# A Nanobody on the Strand Face of a *Streptomyces* Lipoprotein

The surface at issue is a face of the target built mostly from β-strands, with short loops at its edges. Its middle is largely hydrophobic, with aliphatic side chains, an alanine and a tryptophan. Around this lie polar and charged groups: asparagine, glutamine, arginine and aspartate. A binder must therefore bury greasy side chains in one place and satisfy polarity and charge in another.

The target is a lipoprotein from *Streptomyces*, and the sequence shown may be only one of its domains. The binder is a nanobody, a single antibody domain that makes contact through three loops (CDR1, CDR2 and CDR3) and some framework residues. Both chains are numbered sequentially from their first residue, not by an antibody scheme.

Target sequence: MEAGVERVSDGIPTEPLLAKGQTYRLNVVCACKGSAQLRFTPPNSGDKATVPCDGSVVQQRIRAVAPSRIDGNGDTGASGMIAWQMDKS

Starting binder sequence: QVQLVESGGGLVQAGGSLRLSCAASGSISENNMMGWYRQAPGKQRELVAAIVGNDGTLYADSVKGRFTLSRDNAKNTVYLQMNSLKPEDTAVYYCNVLNYENYWGQGTQVTVSS

Predicted structure:
Amino acid sequence: MEAGVERVSDGIPTEPLLAKGQTYRLNVVCACKGSAQLRFTPPNSGDKATVPCDGSVVQQRIRAVAPSRIDGNGDTGASGMIAWQMDKS
Amino acid sequence: QVQLVESGGGLVQAGGSLRLSCAASGSISENNMMGWYRQAPGKQRELVAAIVGNDGTLYADSVKGRFTLSRDNAKNTVYLQMNSLKPEDTAVYYCNVLNYENYWGQGTQVTVSS
């Protein structure tokens, strides 16, 4: 189970250890101001997304090709915290 | 299926304190992200605080330093200690499991009188 909380200015870099052939869901919430961008490496392992830092939950499905890296970086002017958690789907 | 039960709301004077509890039942992993949202009349629901794992917490700017979120994984319960309450904290507070299923409780009213 991958999970964490970071300052949005520091962002989420994670290199998840995922089982081959298992699908996962990534849940992300950001507070307090601005937005952050989710990116997956390789790009087809999950859909990139904008996470508004208003406390709404953004969920992205991890494709069967597991990402080697997930980044969640705050846009210019973003402040606060970003939290993420990954579940099997 | 998951059920969430909020408790601890009530009427309190400004400067006072309340402790909200949210007990989760059902198939919730102890590592699920849990948290509190609040909604005042005529306003959108806003995040108050969330906890992931044992000690990964985040707070809205409006409550930092006044509210503390904690978790008892053995009881599958989160607690929101609300100190130095202000009239603008008046709202219905909802517990939530912040995953895909969006598990919500029924809410507990907090009213802070000036």
């Amino acid at each position: 189970m991958e999970a964490g909380v970071e300052r949005v200015s520091d962002g989420i870099p994670t290199e998840p250890l995922l089982a081959k052939g298992q699908t996962y869901r990534l849940n992300v919430v950001c507070a307090c101001k601005g937005s952050a961008q989710l990116r997956f490496t390789p790009p087809n392992s999950g859909d990139k997304a904008t996470v508004p830092c208003d406390g709404s939950v953004v969920q992205q499905r991890i494709r069967a090709v597991a990402p080697s890296r997930i980044d969640g970086n705050g846009d210019t002017g973003a402040s606060g915290m970003i939290a993420w958690q990954m579940d099997k789907s | 299926q998951v059920q969430l039960v909020e408790s601890g709301g009530g009427l309190v004077q400004a400067g006072g304190s309340l402790r909200l509890s949210c007990a989760a039942s059902g198939s919730i992993s102890e590592n699920n992200m849990m948290g509190w949202y609040r909604q005042a009349p005529g306003k959108q629901r806003e995040l108050v605080a969330a906890i992931v794992g044992n000690d990964g917490t985040l707070y809205a700017d409006s409550v930092k330093g006044r509210f503390t979120l904690s978790r008892d994984n053995a009881k599958n319960t989160v607690y929101l200690q609300m100190n130095s309450l202000k009239p603008e904290d008046t709202a219905v507070y909802y517990c939530n499991v912040l995953n895909y299923e969006n598990y919500w409780g029924q809410g507990t009213q907090v009213t802070v009188s000036s």

Structures and outcomes alike are computed, and no experiment has tested any of them.

In the starting model, binder Met33 (CDR1) lies against target Val29, Ala83 and Trp84. Val52 and Leu58 (CDR2) cover target Val5, Gln85 and Met81. Leu98 and Tyr100 (CDR3) meet target Val57 and Arg25. From the framework, the Tyr37 side chain hydrogen-bonds to the backbone of target Gly55, which Leu47 also touches. Each trial below is compared with the current lead, the best design so far.

## Trial 1: Leu98→Ile

The thing to know about Leu98→Ile is that it leaves the predicted interaction with the target about as it was, and the current lead stays in place. In CDR3, Leu98 rests against target Val57. Ile98 keeps that contact and adds target Asn27, while the backbone of binder Tyr100 gains a hydrogen bond to target Arg25. The two side chains are similar in size and equally hydrophobic, which probably explains the small effect.

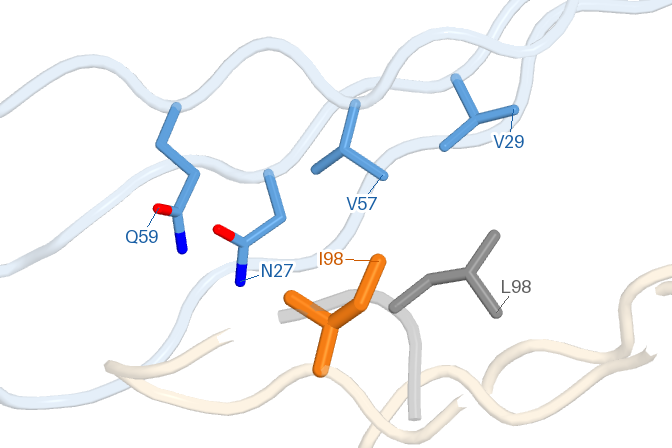
Leu98→Ile, with the old side chain in gray, the new one in orange and target residues Asn27, Val29, Val57 and Gln59 in blue. Each close-up shows one of several predicted models, with close polar atoms joined by dashes; the text goes by what most predictions agree on, which may be fewer bonds.

## Trial 2: Ser29→Trp, Asn32→Glu and Val52→Tyr

Think of Ser29→Trp, Asn32→Glu and Val52→Tyr together as a large predicted downgrade to binding; the lead is unchanged. Beforehand, Ser29 has no lasting target contact, Asn32 lightly touches target Gln85 and Asp87, and Val52 sits against target Val5 and Gln85. The model cannot place the triple variant reliably, so its new contacts are unknown. Glu32 could bring negative charge near target Asp87, but the three edits cannot be separated.

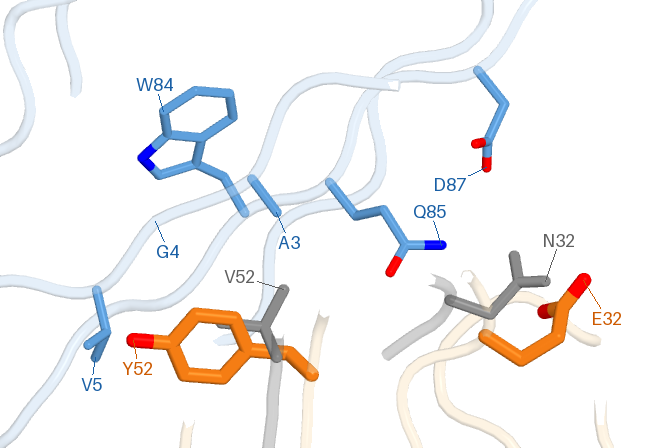
Val52→Tyr and Asn32→Glu near target residues Ala3, Gly4, Val5, Trp84, Gln85 and Asp87.

## Trial 3: Val52→Asp

One would expect the Val52→Asp variant, compared with the current lead, to bind the target far more weakly, so it is not carried forward. Val52, in CDR2, covers target Val5 and Gln85. With Asp52 the model finds no dependable arrangement of the complex. This edit stands alone, and the likely reason is that a charged side chain replaces a hydrophobic one beside target Val5.

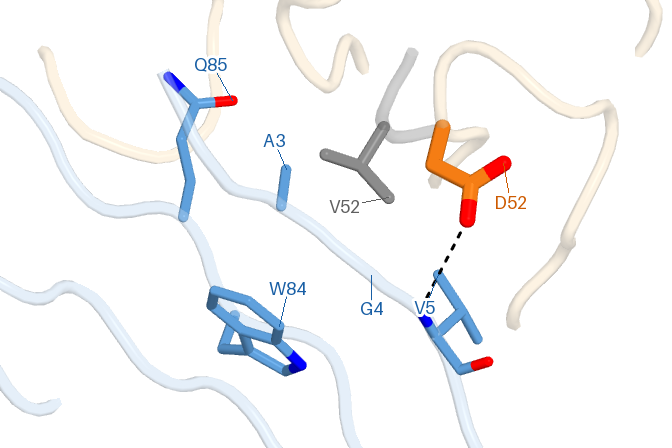
Val52→Asp, with target residues Ala3, Gly4, Val5, Trp84 and Gln85.

## Trial 4: Met33→Phe and Tyr59→Asp

Met33→Phe with Tyr59→Asp likely disfavors complex formation, by a large predicted margin, and the lead stands. Met33 fills a central place against target Val29, Ala83 and Trp84, whereas Tyr59 only brushes target Cys32. The variant's pose is too uncertain to read contacts from. Phe33 is a stiffer, aromatic replacement and Asp59 adds charge, but nothing here shows which of them matters.

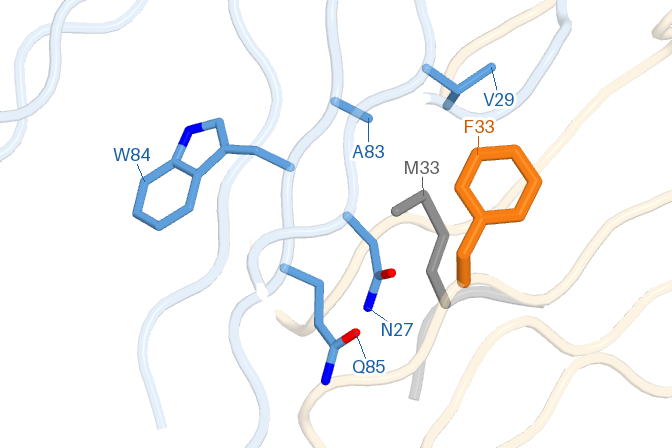
Met33→Phe laid onto the earlier design's pose, near target residues Asn27, Val29, Ala83, Trp84 and Gln85.

## Trial 5: Met33→Ile and Asn99→Ser

The thing to know about Met33→Ile with Asn99→Ser is that the pair strengthens the predicted interaction with the target, and it becomes the current lead. Ile33 keeps target Ala83 and Trp84, gives up Val29, and gains Gln85, to which its backbone also hydrogen-bonds. Asn99 had only grazed the target; the backbone of Ser99 now hydrogen-bonds to target Asn27. The backbones of Leu98 and Tyr100 gain hydrogen bonds to target Gln85 and Arg25, and Asn31 reaches target Ala3. Ile33 remains hydrophobic, as its surroundings seem to suit, but the credit belongs to the pair.

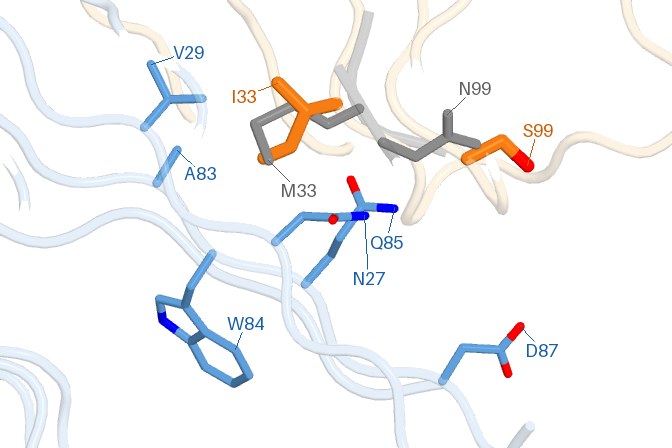
Met33→Ile and Asn99→Ser, with target residues Asn27, Val29, Ala83, Trp84, Gln85 and Asp87.

## Trial 6: Ile33→Trp and Leu58→Ile

Think of Ile33→Trp with Leu58→Ile as a large predicted downgrade to binding; the lead holds. Ile33 sits against target Ala83, Trp84 and Gln85, and Leu58 against target Met81 and Ala83. No trustworthy pose emerges for the variant. Trp33 is much larger than isoleucine and may not fit the space, although the change at position 58 cannot be excluded as a cause.

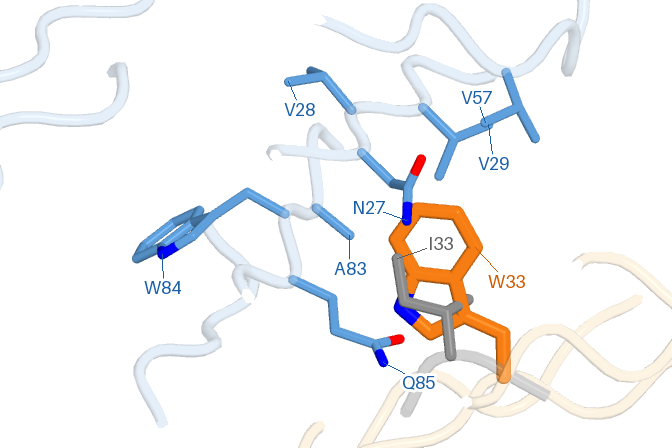
Ile33→Trp, with target residues Asn27, Val28, Val29, Val57, Ala83, Trp84 and Gln85.

## Trial 7: Gly56→Thr

One would expect the Gly56→Thr variant, compared with the current lead, to bind the target more weakly, and it is set aside. Gly56, in CDR2, just grazes target Val5. Thr56 makes fuller contact with that residue, yet binder Val52 loses target Ala3. The bulk added at position 56 perhaps costs its neighbor more than it earns.

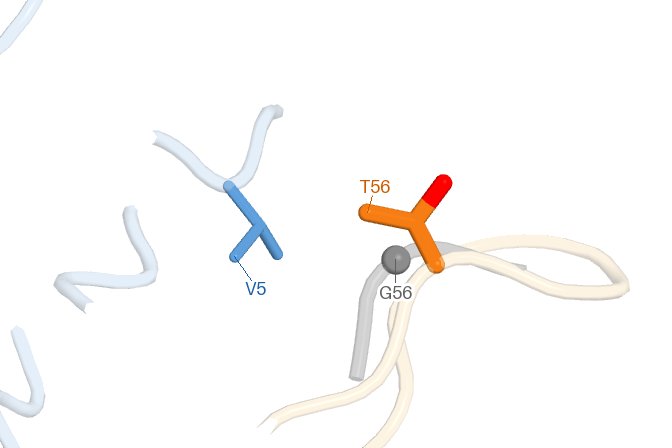
Gly56→Thr beside target residue Val5.

## Trial 8: Asn31→Phe and Ile33→Asn

Asn31→Phe with Ile33→Asn likely disfavors complex formation, again with a large predicted effect, and the lead is kept. In the lead, Asn31 touches target Met1 and Ala3, while Ile33 lies against Ala83, Trp84 and Gln85. The variant has no reliable pose. Asn33 would put a polar group where a hydrophobic one had been, a plausible cost, but Phe31 may contribute too.

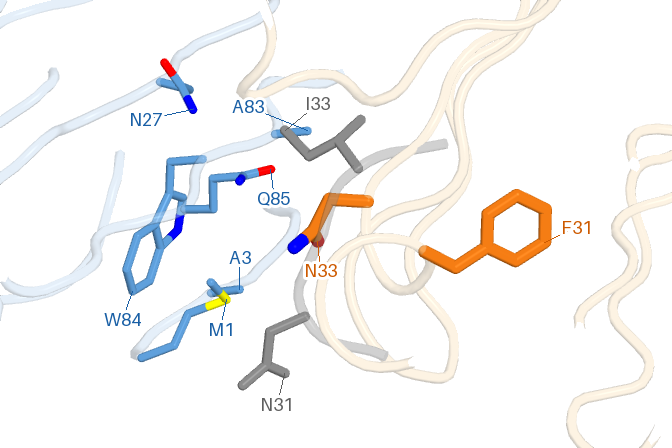
Ile33→Asn and Asn31→Phe laid onto the earlier design's pose, near target residues Met1, Ala3, Asn27, Ala83, Trp84 and Gln85.

## Trial 9: Tyr59→Ser

The thing to know about Tyr59→Ser is that it leaves the predicted interaction with the target nearly untouched, so the lead does not change. Tyr59 sits at the edge of the interface, in slight contact with target Ala31 and Cys32. Ser59 has the same slight contacts. With so little target surface engaged, the loss of an aromatic ring presumably matters little.

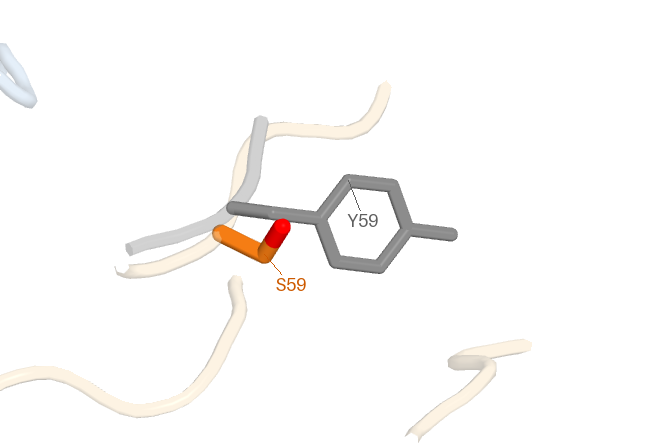
Tyr59→Ser, where no target residue is close enough to be drawn.

## Trial 10: Asn31→Ala

Think of Asn31→Ala as a roughly neutral edit for predicted binding; the lead remains as it was. Asn31 touches target Met1 and Ala3, and Ala31 keeps only Met1. In this version of the interface the asparagine makes no hydrogen bond to the target, which may be why a small nonpolar side chain serves about as well.

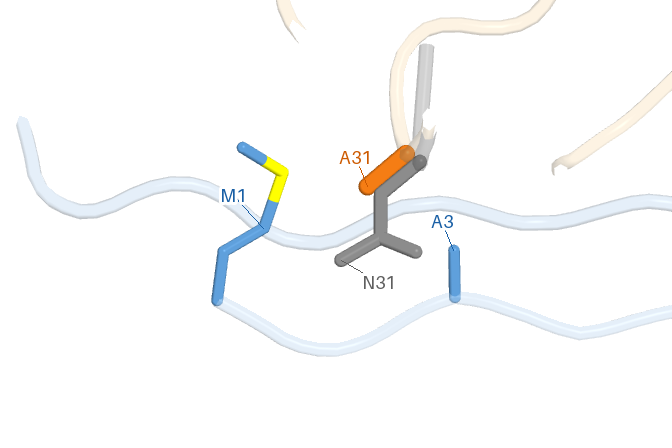
Asn31→Ala, with target residues Met1 and Ala3.

## Trial 11: Ser29→Arg, Leu98→Val and Tyr100→Thr

One would expect the variant with Ser29→Arg, Leu98→Val and Tyr100→Thr, compared with the current lead, to bind the target more tightly, and it becomes the new lead. Ser29 had only skimmed target Met1; Arg29 forms a salt bridge with target Asp87. Val98 keeps target Asn27 and Val57 and adds Gln59, but its backbone hydrogen bond to Gln85 is gone. Thr100 rests against target Arg25 in place of Tyr100's backbone hydrogen bond to it. Nearby, Ile33 gains target Asn27 and Val29 but loses its own backbone bond to Gln85, Leu58 gains Ile82, and Val52 loses Ala3. The opposite charges of Arg29 and Asp87 offer a likely benefit, though the trial does not isolate it.

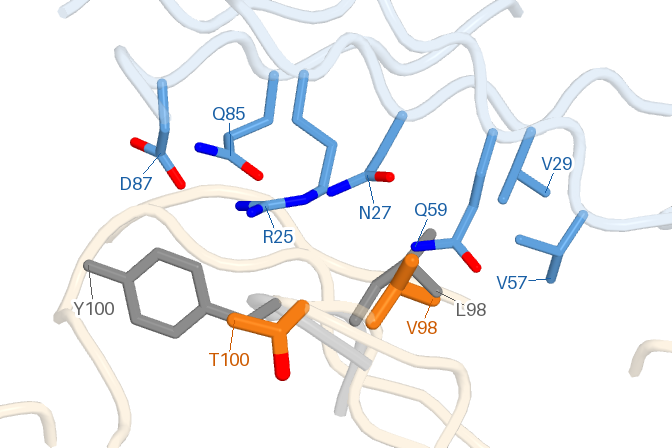
Leu98→Val and Tyr100→Thr, with target residues Arg25, Asn27, Val29, Val57, Gln59, Gln85 and Asp87.

## Trial 12: Ile33→Lys, Val52→Trp and Asn96→Asp

Ile33→Lys, Val52→Trp and Asn96→Asp together likely disfavor complex formation, with a large predicted loss, and the lead is retained. Ile33 lies among target Asn27, Val29, Ala83, Trp84 and Gln85; Val52 covers Val5; Asn96 barely meets Val57. The variant cannot be positioned with confidence. Lys33 would place a charge in mostly hydrophobic surroundings, a probable problem, but the shares of the three edits remain unknown.

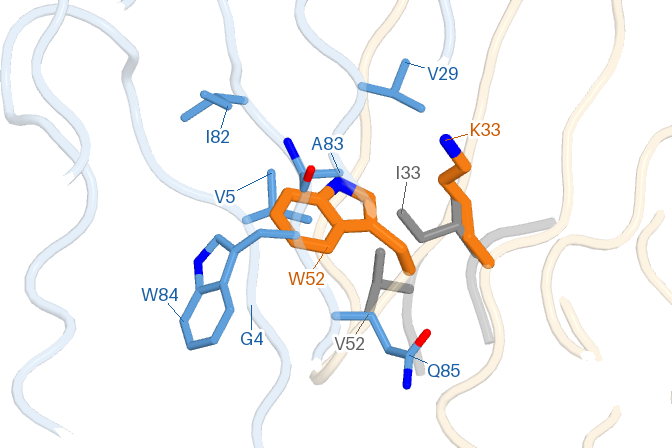
Ile33→Lys and Val52→Trp laid onto the earlier design's pose, near target residues Gly4, Val5, Val29, Ile82, Ala83, Trp84 and Gln85.

## Trial 13: Leu58→Arg

The thing to know about Leu58→Arg is that it greatly weakens the predicted interaction with the target; the lead stays. Leu58, in CDR2, nestles against target Met81, Ile82 and Ala83. Once arginine replaces it, the model no longer settles on a pose. Here a single edit is responsible, and the natural inference is that a long, charged side chain is poorly matched to this hydrophobic patch.

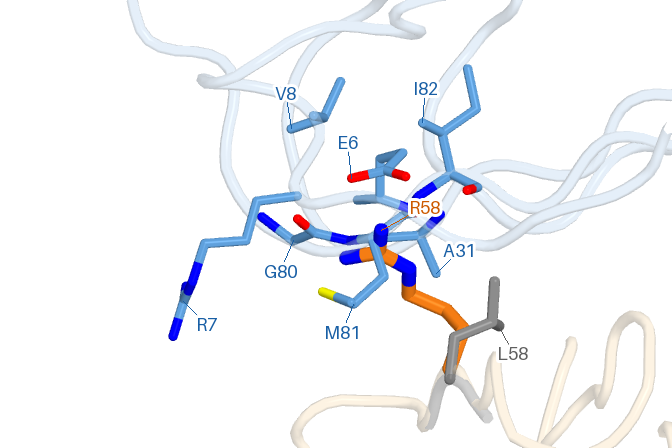
Leu58→Arg laid onto the earlier design's pose, near target residues Glu6, Arg7, Val8, Ala31, Gly80, Met81 and Ile82.

## Trial 14: Gly53→Ser

Think of Gly53→Ser as a predicted upgrade to binding, one that makes this variant the current lead. Gly53 has no lasting target contact. Ser53 hydrogen-bonds to target Gln85 through both its backbone and its side chain. Arg29 now also lies along target Asp87, though close to the like charge of target Arg25, and Asn31 touches Met1. In exchange, Ile33 loses Val29, Ala83 and Trp84. The new polar pairing with Gln85 probably outweighs those losses.

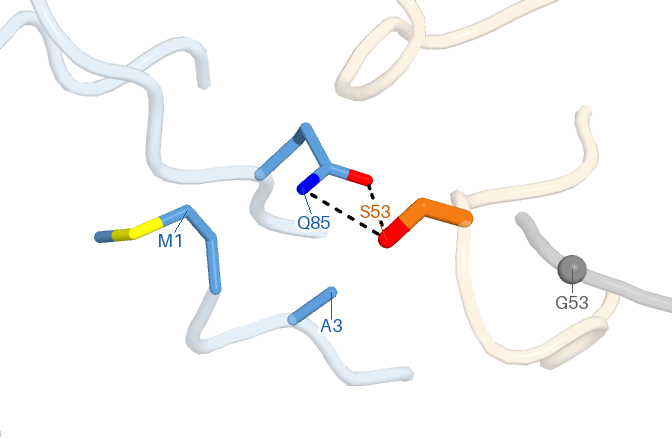
Gly53→Ser, with target residues Met1, Ala3 and Gln85.

## Trial 15: Asn32→Thr and Ser53→Arg

One would expect the Asn32→Thr and Ser53→Arg variant, compared with the current lead, to bind the target far more weakly, so the lead is unchanged. Thr32 touches target Gln85 as lightly as Asn32 did. Arg53 looks busy: its side chain hydrogen-bonds to the backbone of target Glu2 and Met86 and forms a salt bridge with Asp87, and it keeps a backbone bond to Gln85. Arg29, however, loses Asp87, and Asn31 trades Met1 for a backbone bond to Gln85. Two arginines may be competing for one aspartate, but the contacts do not account for so large a drop.

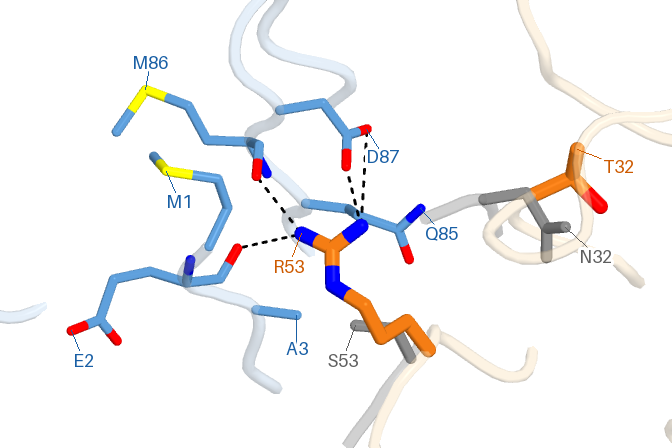
Ser53→Arg and Asn32→Thr, with target residues Met1, Glu2, Ala3, Gln85, Met86 and Asp87.

## Trial 16: Val52→Ala

Val52→Ala likely disfavors complex formation, by a large predicted margin, and is not adopted. Val52 is in contact with target Ala3, Gly4 and Val5; the smaller Ala52 only skims Gly4 and Val5. Ser53 loses both hydrogen bonds to Gln85, and Asn31 no longer lies against Asp87. Ile33 recovers Ala83 and Trp84, and Val98 recovers Gln59, without making up the difference. Lost hydrophobic bulk is the simplest explanation.

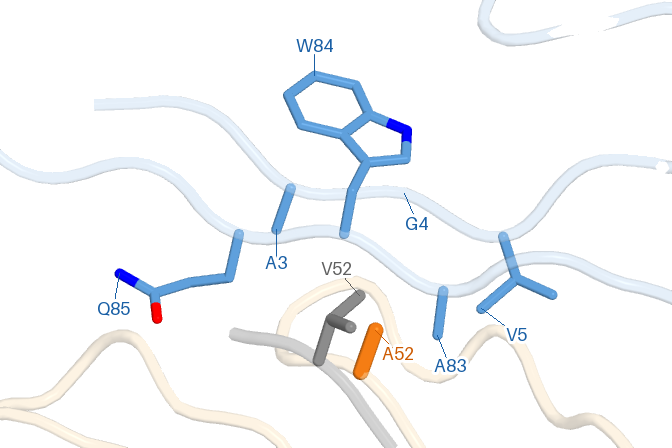
Val52→Ala, with target residues Ala3, Gly4, Val5, Ala83, Trp84 and Gln85.

## Trial 17: Asn31→Thr

The thing to know about Asn31→Thr is that it weakens the predicted interaction with the target, and the lead stands. Asn31 now touches target Met1, Gln85 and Asp87 and hydrogen-bonds to Asp87. Thr31 keeps Met1 and the hydrogen bond but loses the rest. Arg29 also comes away from the side of Asp87, Asp61 from Cys32, and Thr100 from Arg25. The shorter side chain may simply cover less of the target.

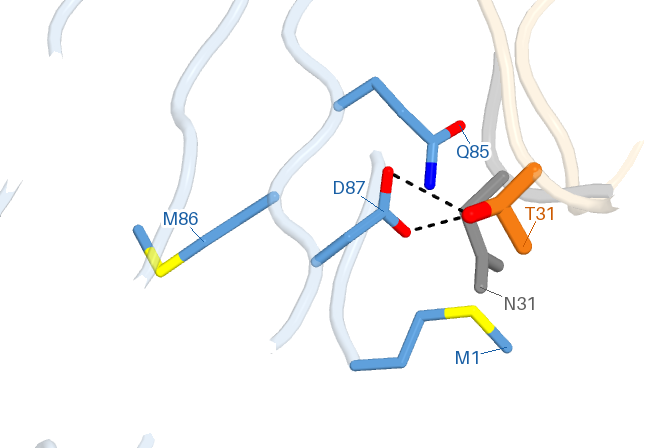
Asn31→Thr, with target residues Met1, Gln85, Met86 and Asp87.

## Trial 18: Thr57→Val and Val98→Ile

Think of Thr57→Val with Val98→Ile as a predicted upgrade to binding; the pair is carried forward as the lead. Thr57, in CDR2, barely meets target Val5, and Val57 of the binder adds only a light touch on target Met81. Ile98 keeps the contacts of Val98, with target Asn27 and Val57. Both edits add hydrophobic character near hydrophobic target residues, which may help, but the contacts hardly change and do not show which edit matters.

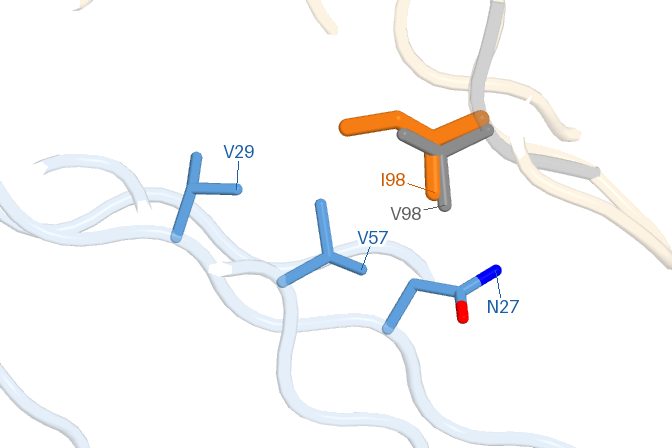
Val98→Ile, with target residues Asn27, Val29 and Val57.

## The overall best

The variant from Trial 18 is the overall best, and its predicted binding is far better than that of the starting design. It differs from the start by Ser29→Arg, Met33→Ile, Gly53→Ser, Thr57→Val, Leu98→Ile, Asn99→Ser and Tyr100→Thr.

Final binder sequence: QVQLVESGGGLVQAGGSLRLSCAASGSIRENNIMGWYRQAPGKQRELVAAIVSNDGVLYADSVKGRFTLSRDNAKNTVYLQMNSLKPEDTAVYYCNVISTENYWGQGTQVTVSS

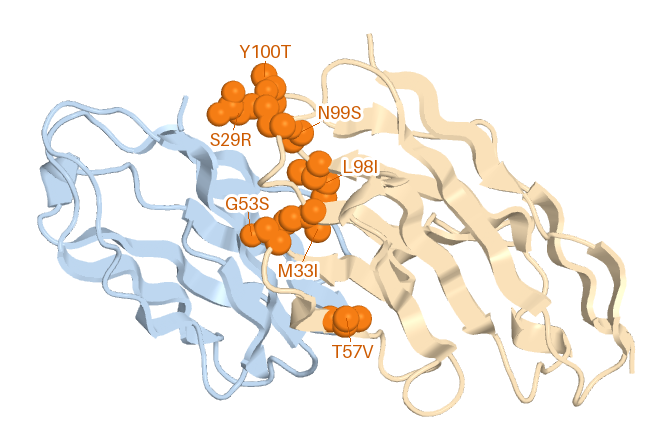
The whole final complex, with the target in pale blue, the binder in pale orange and the side chains that differ from the start as orange spheres.

## What this target wants from a binder

The predictions favor a hydrophobic core with polar contacts around it. Position 52 calls for valine against target Ala3, Gly4 and Val5: alanine and aspartate each fail there alone, and tyrosine and tryptophan appear only in losing combinations. Position 58 favors leucine against target Met81, Ile82 and Ala83. Arginine is a poor choice there, while isoleucine was tried only alongside Trp33. Position 98 accepts leucine, isoleucine or valine against target Asn27 and Val57.

Position 33 appears to suit isoleucine. Phenylalanine, tryptophan, asparagine and lysine all accompany large losses, but always with other edits, so the case against each is suggestive, not settled.

Around this core, serine at position 53 pairs well with target Gln85, whereas arginine there, tried with Thr32, does not pay off despite its many contacts. Arg29 offers a matching charge to target Asp87, though its benefit was never isolated. Asn31 depends on context: alanine replaces it at little cost before Arg29 and Ser53 are present, while threonine is worse afterward. Gly56 is best left small, and position 59 tolerates serine.

For this target, then, the predictions favor keeping charge out of the hydrophobic center, preserving the bulk of Val52, and placing polar groups where Gln85 and Asp87 can meet them. They also warn against judging an edit by how many contacts it gains.